A lone tryptophan stood out in the binding site of the target, a bacterial DUF2383 domain-containing protein. It projected from a helix near the amino terminus, and two helices of an 83-residue minibinder closed around its ring. All structures and binding effects described here were computed, and none was measured.

Target sequence: MARKSLIDRWIEKLEGSGKVDSEKLAQFVDQLKENYRDEAILIKHMEAEAHHLPYNHLTRDALNLAEAKKQHLRQLERLIVELGGTIDTREFESYNAEPSGQFTEILQRENELGERLIDQTIWLEGTGLAEYADVLLKLKNDHSDHREKIERLIMKINAAL

Starting binder sequence: NSEPERIARSFEQGLRAVARAIRITERGFEQGRTPAQVAELIQRDAAKSPEELSFLGARALFEEMVRDLRELDRLERAARAAS

Predicted starting complex, target first:
Amino acid sequence: MARKSLIDRWIEKLEGSGKVDSEKLAQFVDQLKENYRDEAILIKHMEAEAHHLPYNHLTRDALNLAEAKKQHLRQLERLIVELGGTIDTREFESYNAEPSGQFTEILQRENELGERLIDQTIWLEGTGLAEYADVLLKLKNDHSDHREKIERLIMKINAAL
Amino acid sequence: NSEPERIARSFEQGLRAVARAIRITERGFEQGRTPAQVAELIQRDAAKSPEELSFLGARALFEEMVRDLRELDRLERAARAAS
């Protein structure tokens, strides 16, 4: 019967959730904090490099992307809090990035974050936290979009030199 | 120290809230209520202590339960209309 079948499915999901190790859940929260930290630092580097670009429209494009990534940080903070964790955002607000004059280091940092997201997804599947896969899928898709925008920005910078 | 304990407590509270919603659903169906009526009952119960569903995993399952009940109500109404 549909009513009993529905209730049985809910009970099965609840029992599976009850087997989740709270230490592994805390480890997942720590992984989200690492993602936050690395992206927050990346944003500071993008802002610093943007002011050394040769044209105002390139500076604007870089700063717009940095602002989009700040919205991503707010989503990460909300997720960490919803999982019972905390994050101190003031530490990252005072971070001072030194411009290197090379926007390619920004791409390398974005690539490293992307690789860690893949590793974290694999880890989730191995620990019984697969129910959070949709959350990480959204983060991974946002990262892929940001990487493409950084690549296009680098091409525009190179064309202007 | 206190962050792993808060995570564990949030998790346990969420599981208890979902378990309670399941029991409400079972009793509601035994009493002849429709799936839509039961969806309202579990939502009203959850609203009494909304912090219990602050944990994302429990909230996601609870929201799925509400969606499932409303879809089942729609299907039951359609089946009655077709007979």

In the starting model, binder Ile22 and Thr25 on helix 1 and Met65, Asp68 and Leu69 on helix 4 surrounded this residue, target Trp10. The beginning of helix 1 lay against target Leu25, Ala26 and Val29, while the beginning of helix 4 met target Glu82 and Tyr132. A script chose the replacements, all in the binder. Each variant was built on the incumbent, the best design up to that point, and compared with it.

## Variant 1: position 33

Arg33→Lys, in the loop after helix 1, was predicted to be neutral and was not retained. The arginine had only grazed target Arg3, whereas the lysine formed a hydrogen bond to it through its own backbone. The replacement preserved the positive charge, and a backbone bond requires no particular side chain, which may explain why little changed.

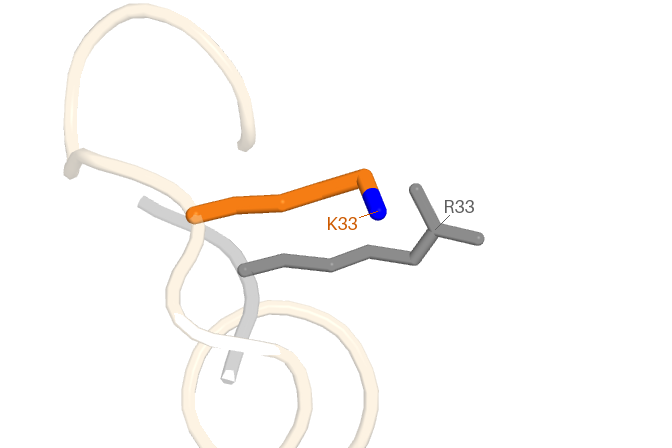
Binder Arg33→Lys, with the old side chain in gray and the new one in orange; target residues, blue in close-ups, were too distant to be drawn here. Throughout, dashed lines are the polar contacts of just the one model drawn; the description keeps to bonds found in a majority of the models.

## Variant 2: positions 16 and 33

Combining Arg16→Glu with Arg33→Lys left the ranking about the same, and the starting design remained the incumbent. Position 16, on helix 1, made no lasting contact with the target with either charge. Binder Lys33 this time merely brushed target Arg3, suggesting that its earlier hydrogen bond was marginal.

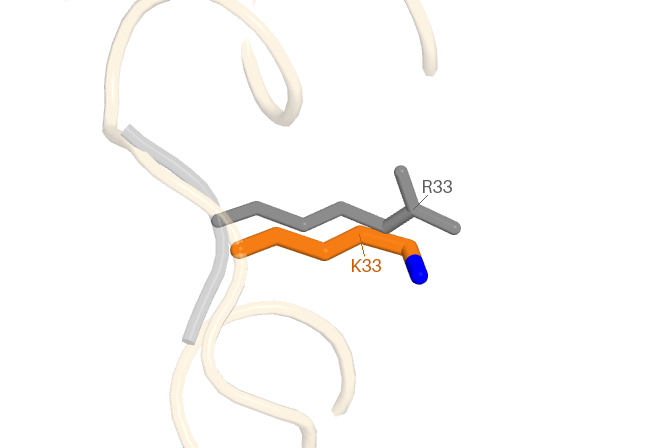
Binder Arg33→Lys, with no target residue near enough to be drawn.

## Variant 3: position 25

Thr25→Val, on helix 1, was predicted to be tolerated, without a gain that would carry it forward. Valine has nearly the shape of threonine, with a methyl in place of the hydroxyl, and both rested against target Ile7 and Trp10. The hydroxyl therefore appeared dispensable.

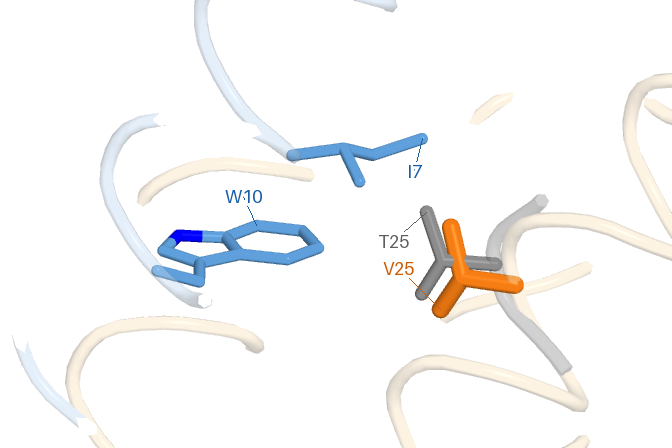
Binder Thr25→Val with target Ile7 and Trp10.

## Variant 4: positions 54 and 55

The pair Ser54→Pro and Phe55→Tyr ranked level with the incumbent and was set aside. Position 54, in helix 3, stayed at the fringe of target Glu82. In the following loop, the phenylalanine's nonpolar contacts with target Leu25 and Leu83 gave way to a hydrogen bond between the backbones of the tyrosine and target Glu82. Loss and gain may have offset each other.

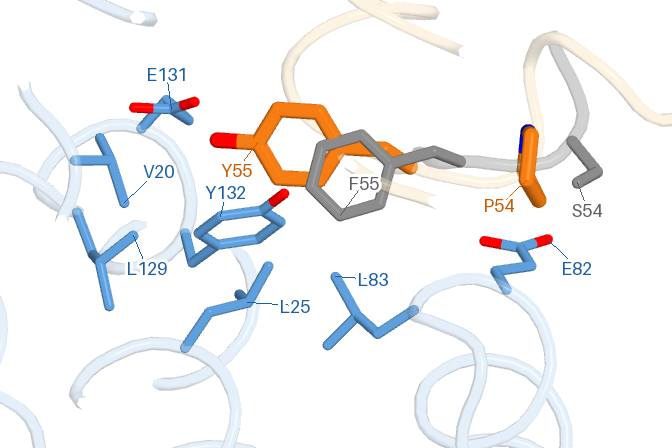
Binder Ser54→Pro and Phe55→Tyr with target residues including Leu25, Glu82, Leu83 and Tyr132.

## Variant 5: positions 26 and 61

With Glu26→Arg and Leu61→Met, predicted binding was essentially unchanged, and neither was kept. Position 26 on helix 1 leaned on target Ile7 regardless of charge, probably through the aliphatic part of the side chain. On helix 4, methionine preserved the leucine's contacts with target Lys13 and Leu14 and also reached Trp10, but binder Glu64 ceased to lie against target Lys13.

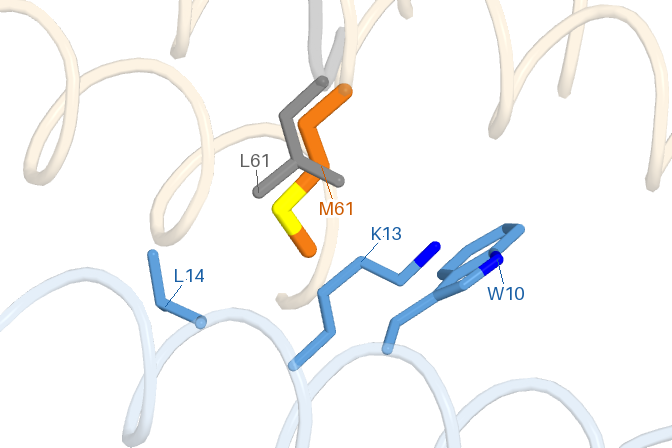
Binder Leu61→Met with target Trp10, Lys13 and Leu14.

## Variant 6: position 61

Leu61→Gln was predicted to be neutral, so the incumbent stood. Glutamine stayed against target Lys13, gave up target Leu14 and hydrogen-bonded to the backbone of target Trp10. Binder Glu64 again lost its packing with target Lys13. The new polar bond plausibly compensated for the reduced nonpolar contact.

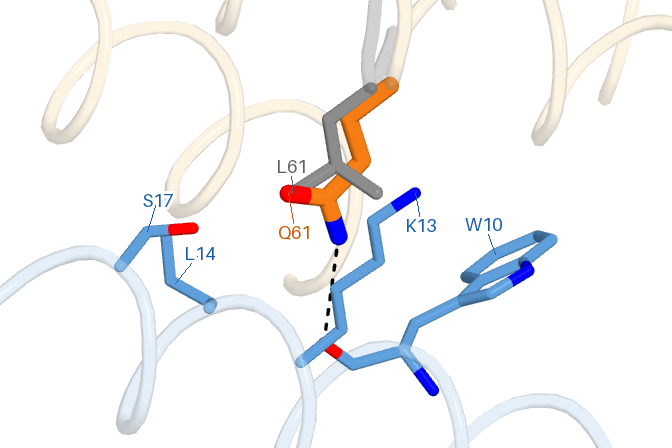
Binder Leu61→Gln with target Trp10, Lys13, Leu14 and Ser17.

## Variant 7: positions 4 and 60

Pro4→Ser together with Ala60→Arg was predicted to stabilize the complex, and this variant became the incumbent. Neither original residue had engaged the target consistently. The serine, early in helix 1, only skimmed target Ala26. The arginine extended from helix 4 to form a salt bridge with target Asp134 and a hydrogen bond to the backbone of target Glu131, while binder Leu56 settled against target Glu82. A long cationic side chain reaching this acidic patch was the likelier source of the gain, although the two replacements were not tested separately.

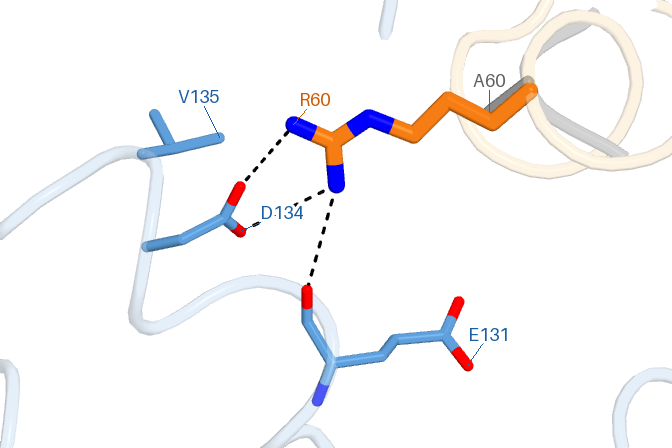
Binder Ala60→Arg with target Glu131, Asp134 and Val135.

## Variant 8: positions 22 and 76

The variant carrying Ile22→Arg and Glu76→Ile ranked worse and was discarded. On helix 1, the original isoleucine had covered target Trp10 and Ile11; arginine kept Ile11 but left the tryptophan for target Ile7. On helix 4, removing the glutamate abolished a salt bridge with target Arg3. Other contacts also lapsed, including those of binder Ile7 with target Val29 and binder Leu15 with target Leu14. A charge on a hydrophobic surface, the missing ion pair or both could have been responsible.

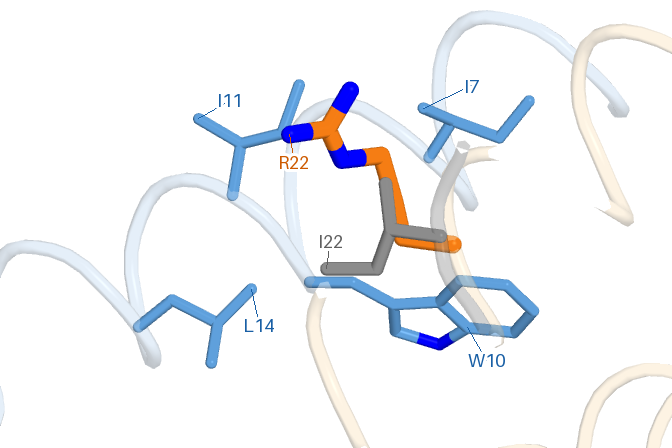
Binder Ile22→Arg with target Ile7, Trp10, Ile11 and Leu14.

## Variant 9: position 7

Ile7→Gln was predicted to be deleterious, and the isoleucine stayed. This helix 1 residue had nestled among target Leu25, Ala26, Val29 and Gly84, of which glutamine retained only Gly84. Binder Leu15 also drew away from target Ser17. A polar amide was presumably a poor match for a patch lined with aliphatic side chains.

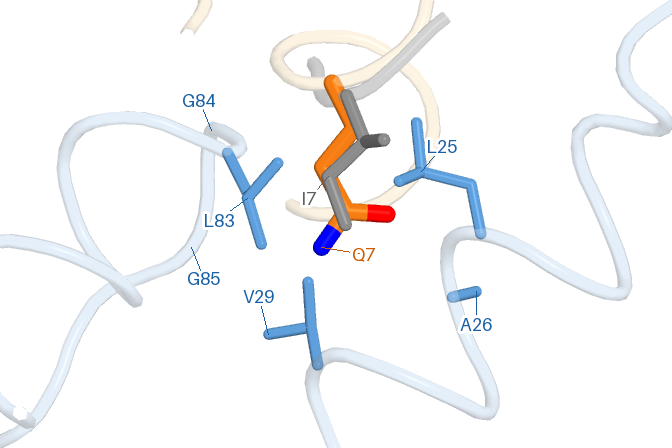
Binder Ile7→Gln with target residues including Leu25, Ala26, Val29 and Gly84.

## Variant 10: position 11

Phe11→Lys made predicted binding stronger and joined Ser4 and Arg60 in a new incumbent. The phenylalanine, on helix 1, had rested against target Ser17 and Val20, where a target helix gives way to a loop. Lysine instead hydrogen-bonded to the backbone of target Gly18 and Val20. Helix ends often expose carbonyl oxygens, so a flexible side chain tipped with a positive charge probably suited this spot better than an aromatic ring.

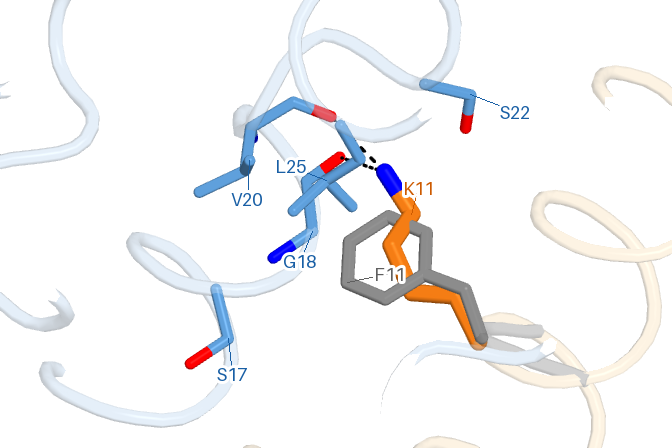
Binder Phe11→Lys with target Ser17, Gly18, Val20, Ser22 and Leu25.

## Variant 11: positions 11 and 25

Lys11→Phe with Thr25→Val was predicted to destabilize the complex and was rejected. The restored ring touched target Ser17, Val20 and Leu25 but could not supply the lysine's hydrogen bonds. Valine met target Ile7 and Trp10 just as threonine had. Because Thr25→Val alone had been neutral in variant 3, the decline was most readily attributed to the loss of binder Lys11.

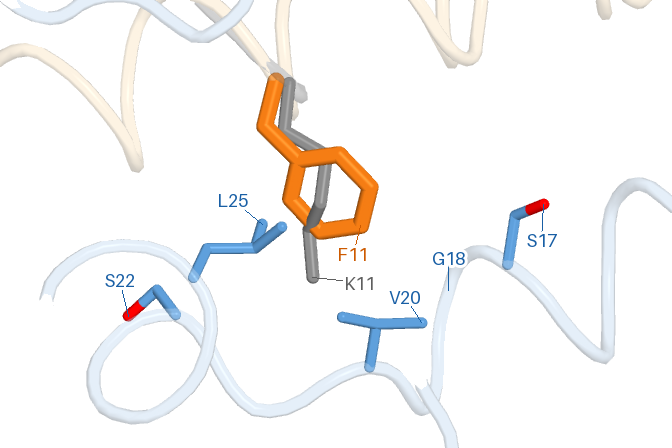
Binder Lys11→Phe with target Ser17, Gly18, Val20, Ser22 and Leu25.

## Variant 12: positions 11 and 69

After Lys11→Tyr and Leu69→Val, predicted binding was weaker, and the incumbent was unchanged. Tyrosine lay against target Val20 and hydrogen-bonded to the backbone of target Ser17 and Val20, but lacked the lysine's charge and its bond to Gly18. On helix 4, the smaller valine still reached target Trp10, while binder Leu61 lost target Leu14. The cost could not be assigned to either replacement alone.

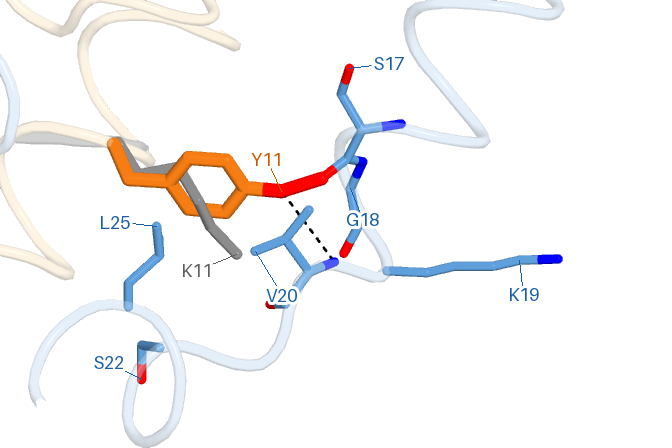
Binder Lys11→Tyr with target residues including Ser17, Gly18, Lys19 and Val20.

## Variant 13: positions 3 and 60

Glu3→Gly combined with Arg60→Tyr ranked far worse, and both were dropped. Binder Glu3 had tied the start of helix 1 to the target through a salt bridge with Lys33, contact with Gly85 and a hydrogen bond to the Thr86 backbone, despite the like charge of target Asp30 nearby. Glycine kept none of these. Tyrosine exchanged the salt bridge to target Asp134 for contact with target Val135. New hydrogen bonds from binder Ser4 to target Glu23 and from binder Arg6 to the target Gly84 backbone apparently could not make up for losing ion pairs at separate parts of the interface.

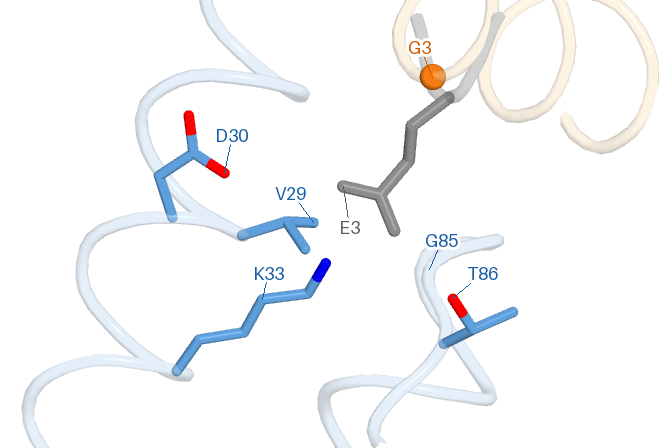
Binder Glu3→Gly with target Val29, Asp30, Lys33, Gly85 and Thr86.

## Variant 14: position 25

Thr25→Val, now made alone on the incumbent from variant 10, was predicted to be neutral and was not adopted. Contacts with target Ile7 and Trp10 were preserved, and a hydrogen bond between binder Ser4 and target Glu23 brought no evident benefit. This result supported position 11 as the cause of the decline in variant 11.

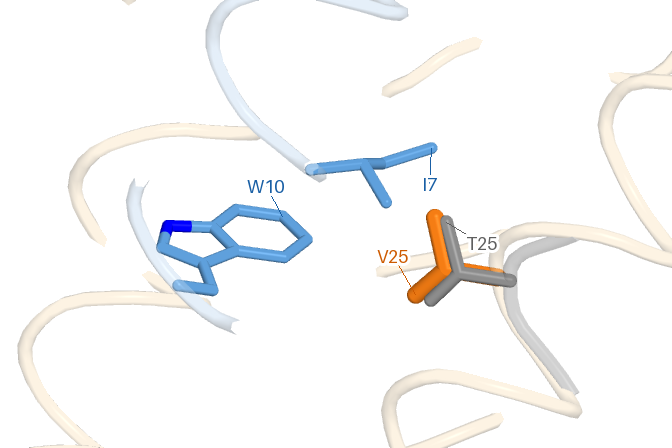
Binder Thr25→Val beside target Ile7 and Trp10.

## Variant 15: positions 25 and 57

Pairing Thr25→Val with Gly57→Pro was predicted to be damaging, so the incumbent remained. The valine kept the usual contacts and had just been neutral alone, which implicated the proline, early in helix 4. It pressed against target Tyr132, which glycine had scarcely reached. However, binder Leu56 lost target Leu83 and Tyr132, and binder Arg60 lost its salt bridge with target Asp134. The rigid ring seemed to gain its contact by displacing more useful neighbors.

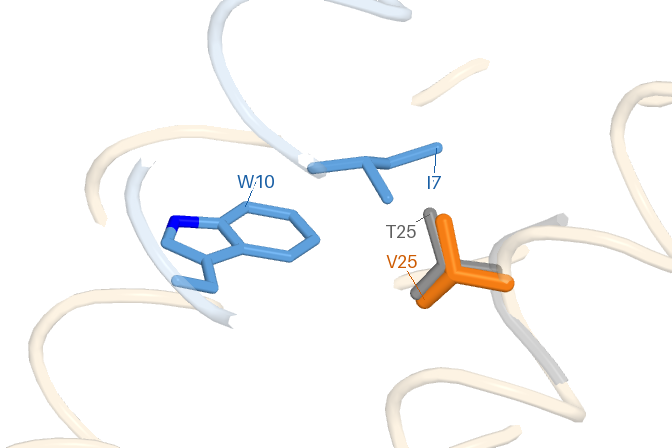
Binder Thr25→Val shown with target Ile7 and Trp10.

## Variant 16: position 61

Leu61→Phe was predicted to be tolerated but did not displace the incumbent. Like methionine earlier, phenylalanine added target Trp10 to the contacts with Lys13 and Leu14, while binder Glu64 stopped resting on target Lys13. Extra contact with the tryptophan from this position again appeared to bring no net advantage.

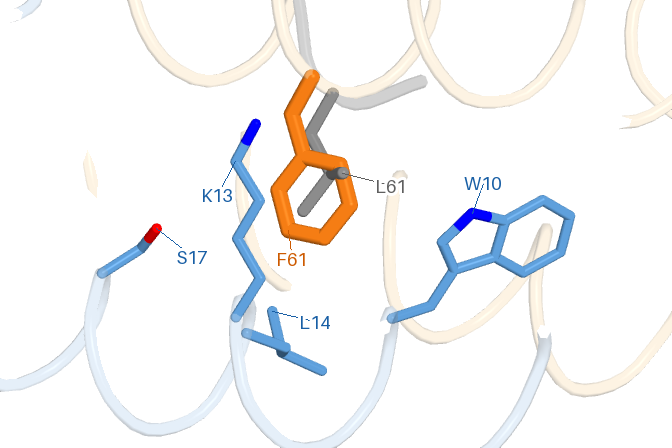
Binder Leu61→Phe with target Trp10, Lys13, Leu14 and Ser17.

## Variant 17: positions 7 and 56

Ile7→Val and Leu56→Phe together gave weaker predicted binding and were not carried forward. The shorter valine held target Leu25, Ala26 and Gly84 but fell short of Val29. At the start of helix 4, phenylalanine kept the backbone bond to target Glu82, though it no longer lay against that residue, and added target Leu79 and Val135 to Leu83 and Tyr132. An underfilled patch near Val29 would agree with variant 9, but the bulkier ring could also have contributed.

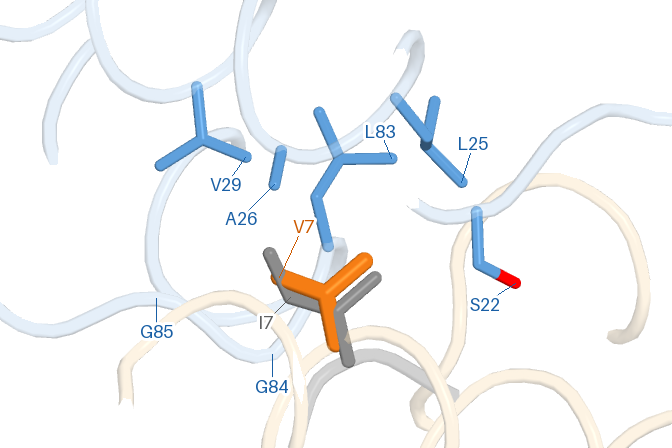
Binder Ile7→Val with target residues including Leu25, Ala26, Val29 and Gly84.

## Variant 18: positions 25 and 76

Thr25→His with Glu76→Leu ranked about the same as the incumbent, which was retained. Histidine maintained contact with target Ile7 and Trp10 and also touched and hydrogen-bonded to target Arg3, whereas leucine forfeited the salt bridge to that arginine. The backbones of binder Arg33 and Gly57 gained bonds to target Arg3 and Tyr132, respectively, and binder Phe29 lost target Ile7. These changes may have balanced out.

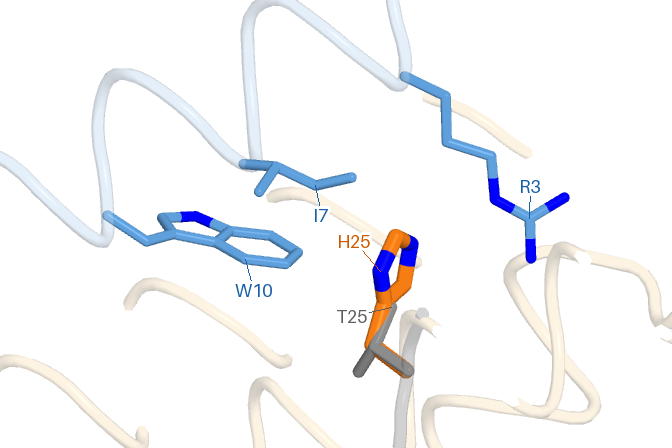
Binder Thr25→His with target Arg3, Ile7 and Trp10.

## The final design

The best design overall was variant 10, which carried Pro4→Ser, Phe11→Lys and Ala60→Arg. It ranked far better than the starting design, and its interface was predicted with confidence.

Final binder sequence: NSESERIARSKEQGLRAVARAIRITERGFEQGRTPAQVAELIQRDAAKSPEELSFLGARRLFEEMVRDLRELDRLERAARAAS

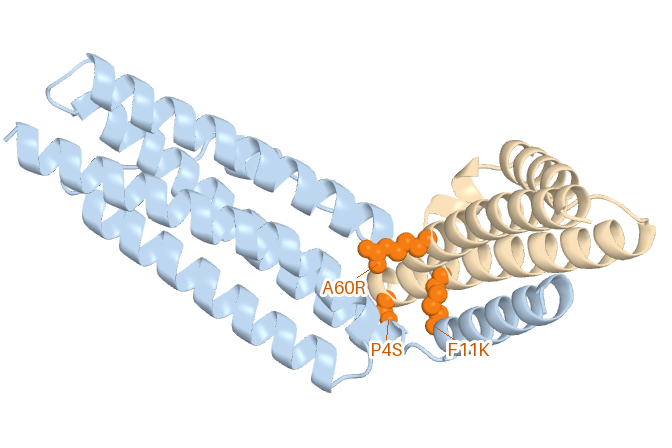
The final complex, with the target in pale blue, the binder in pale orange and the side chains that differ from the start as orange spheres.

## What the predictions favored

The predictions favored a largely nonpolar center. Binder Ile22, Thr25, Met65 and Leu69 enclosed target Trp10, with binder Asp68 supplying a hydrogen bond, and binder Leu15 and Val18 covered target Leu14. Binder position 7 did best with a hydrophobic side chain long enough to reach target Val29. Leucine at 56 followed by glycine at 57 suited the surface around target Leu83 and Tyr132.

Around this center, the predictions favored charged side chains with specific partners. The clearest case was binder Lys11 at the backbone of target Gly18 and Val20. Binder Arg60 opposite target Asp134 and binder Glu3 opposite target Lys33 also appeared valuable, although that evidence came from paired replacements. Binder Arg59, Glu64 and Glu76 formed further salt bridges with target Glu82, Lys13 and Arg3, respectively.

Binder positions 25 and 61 accepted several side chains without improving, and additional contacts did not by themselves raise the ranking. The predictions disfavored glutamine at binder position 7, phenylalanine at 11 and proline at 57. With less certainty about the individual cause, they also argued against placing arginine at 22, shortening Ile7, or removing the charges at 3 and 60.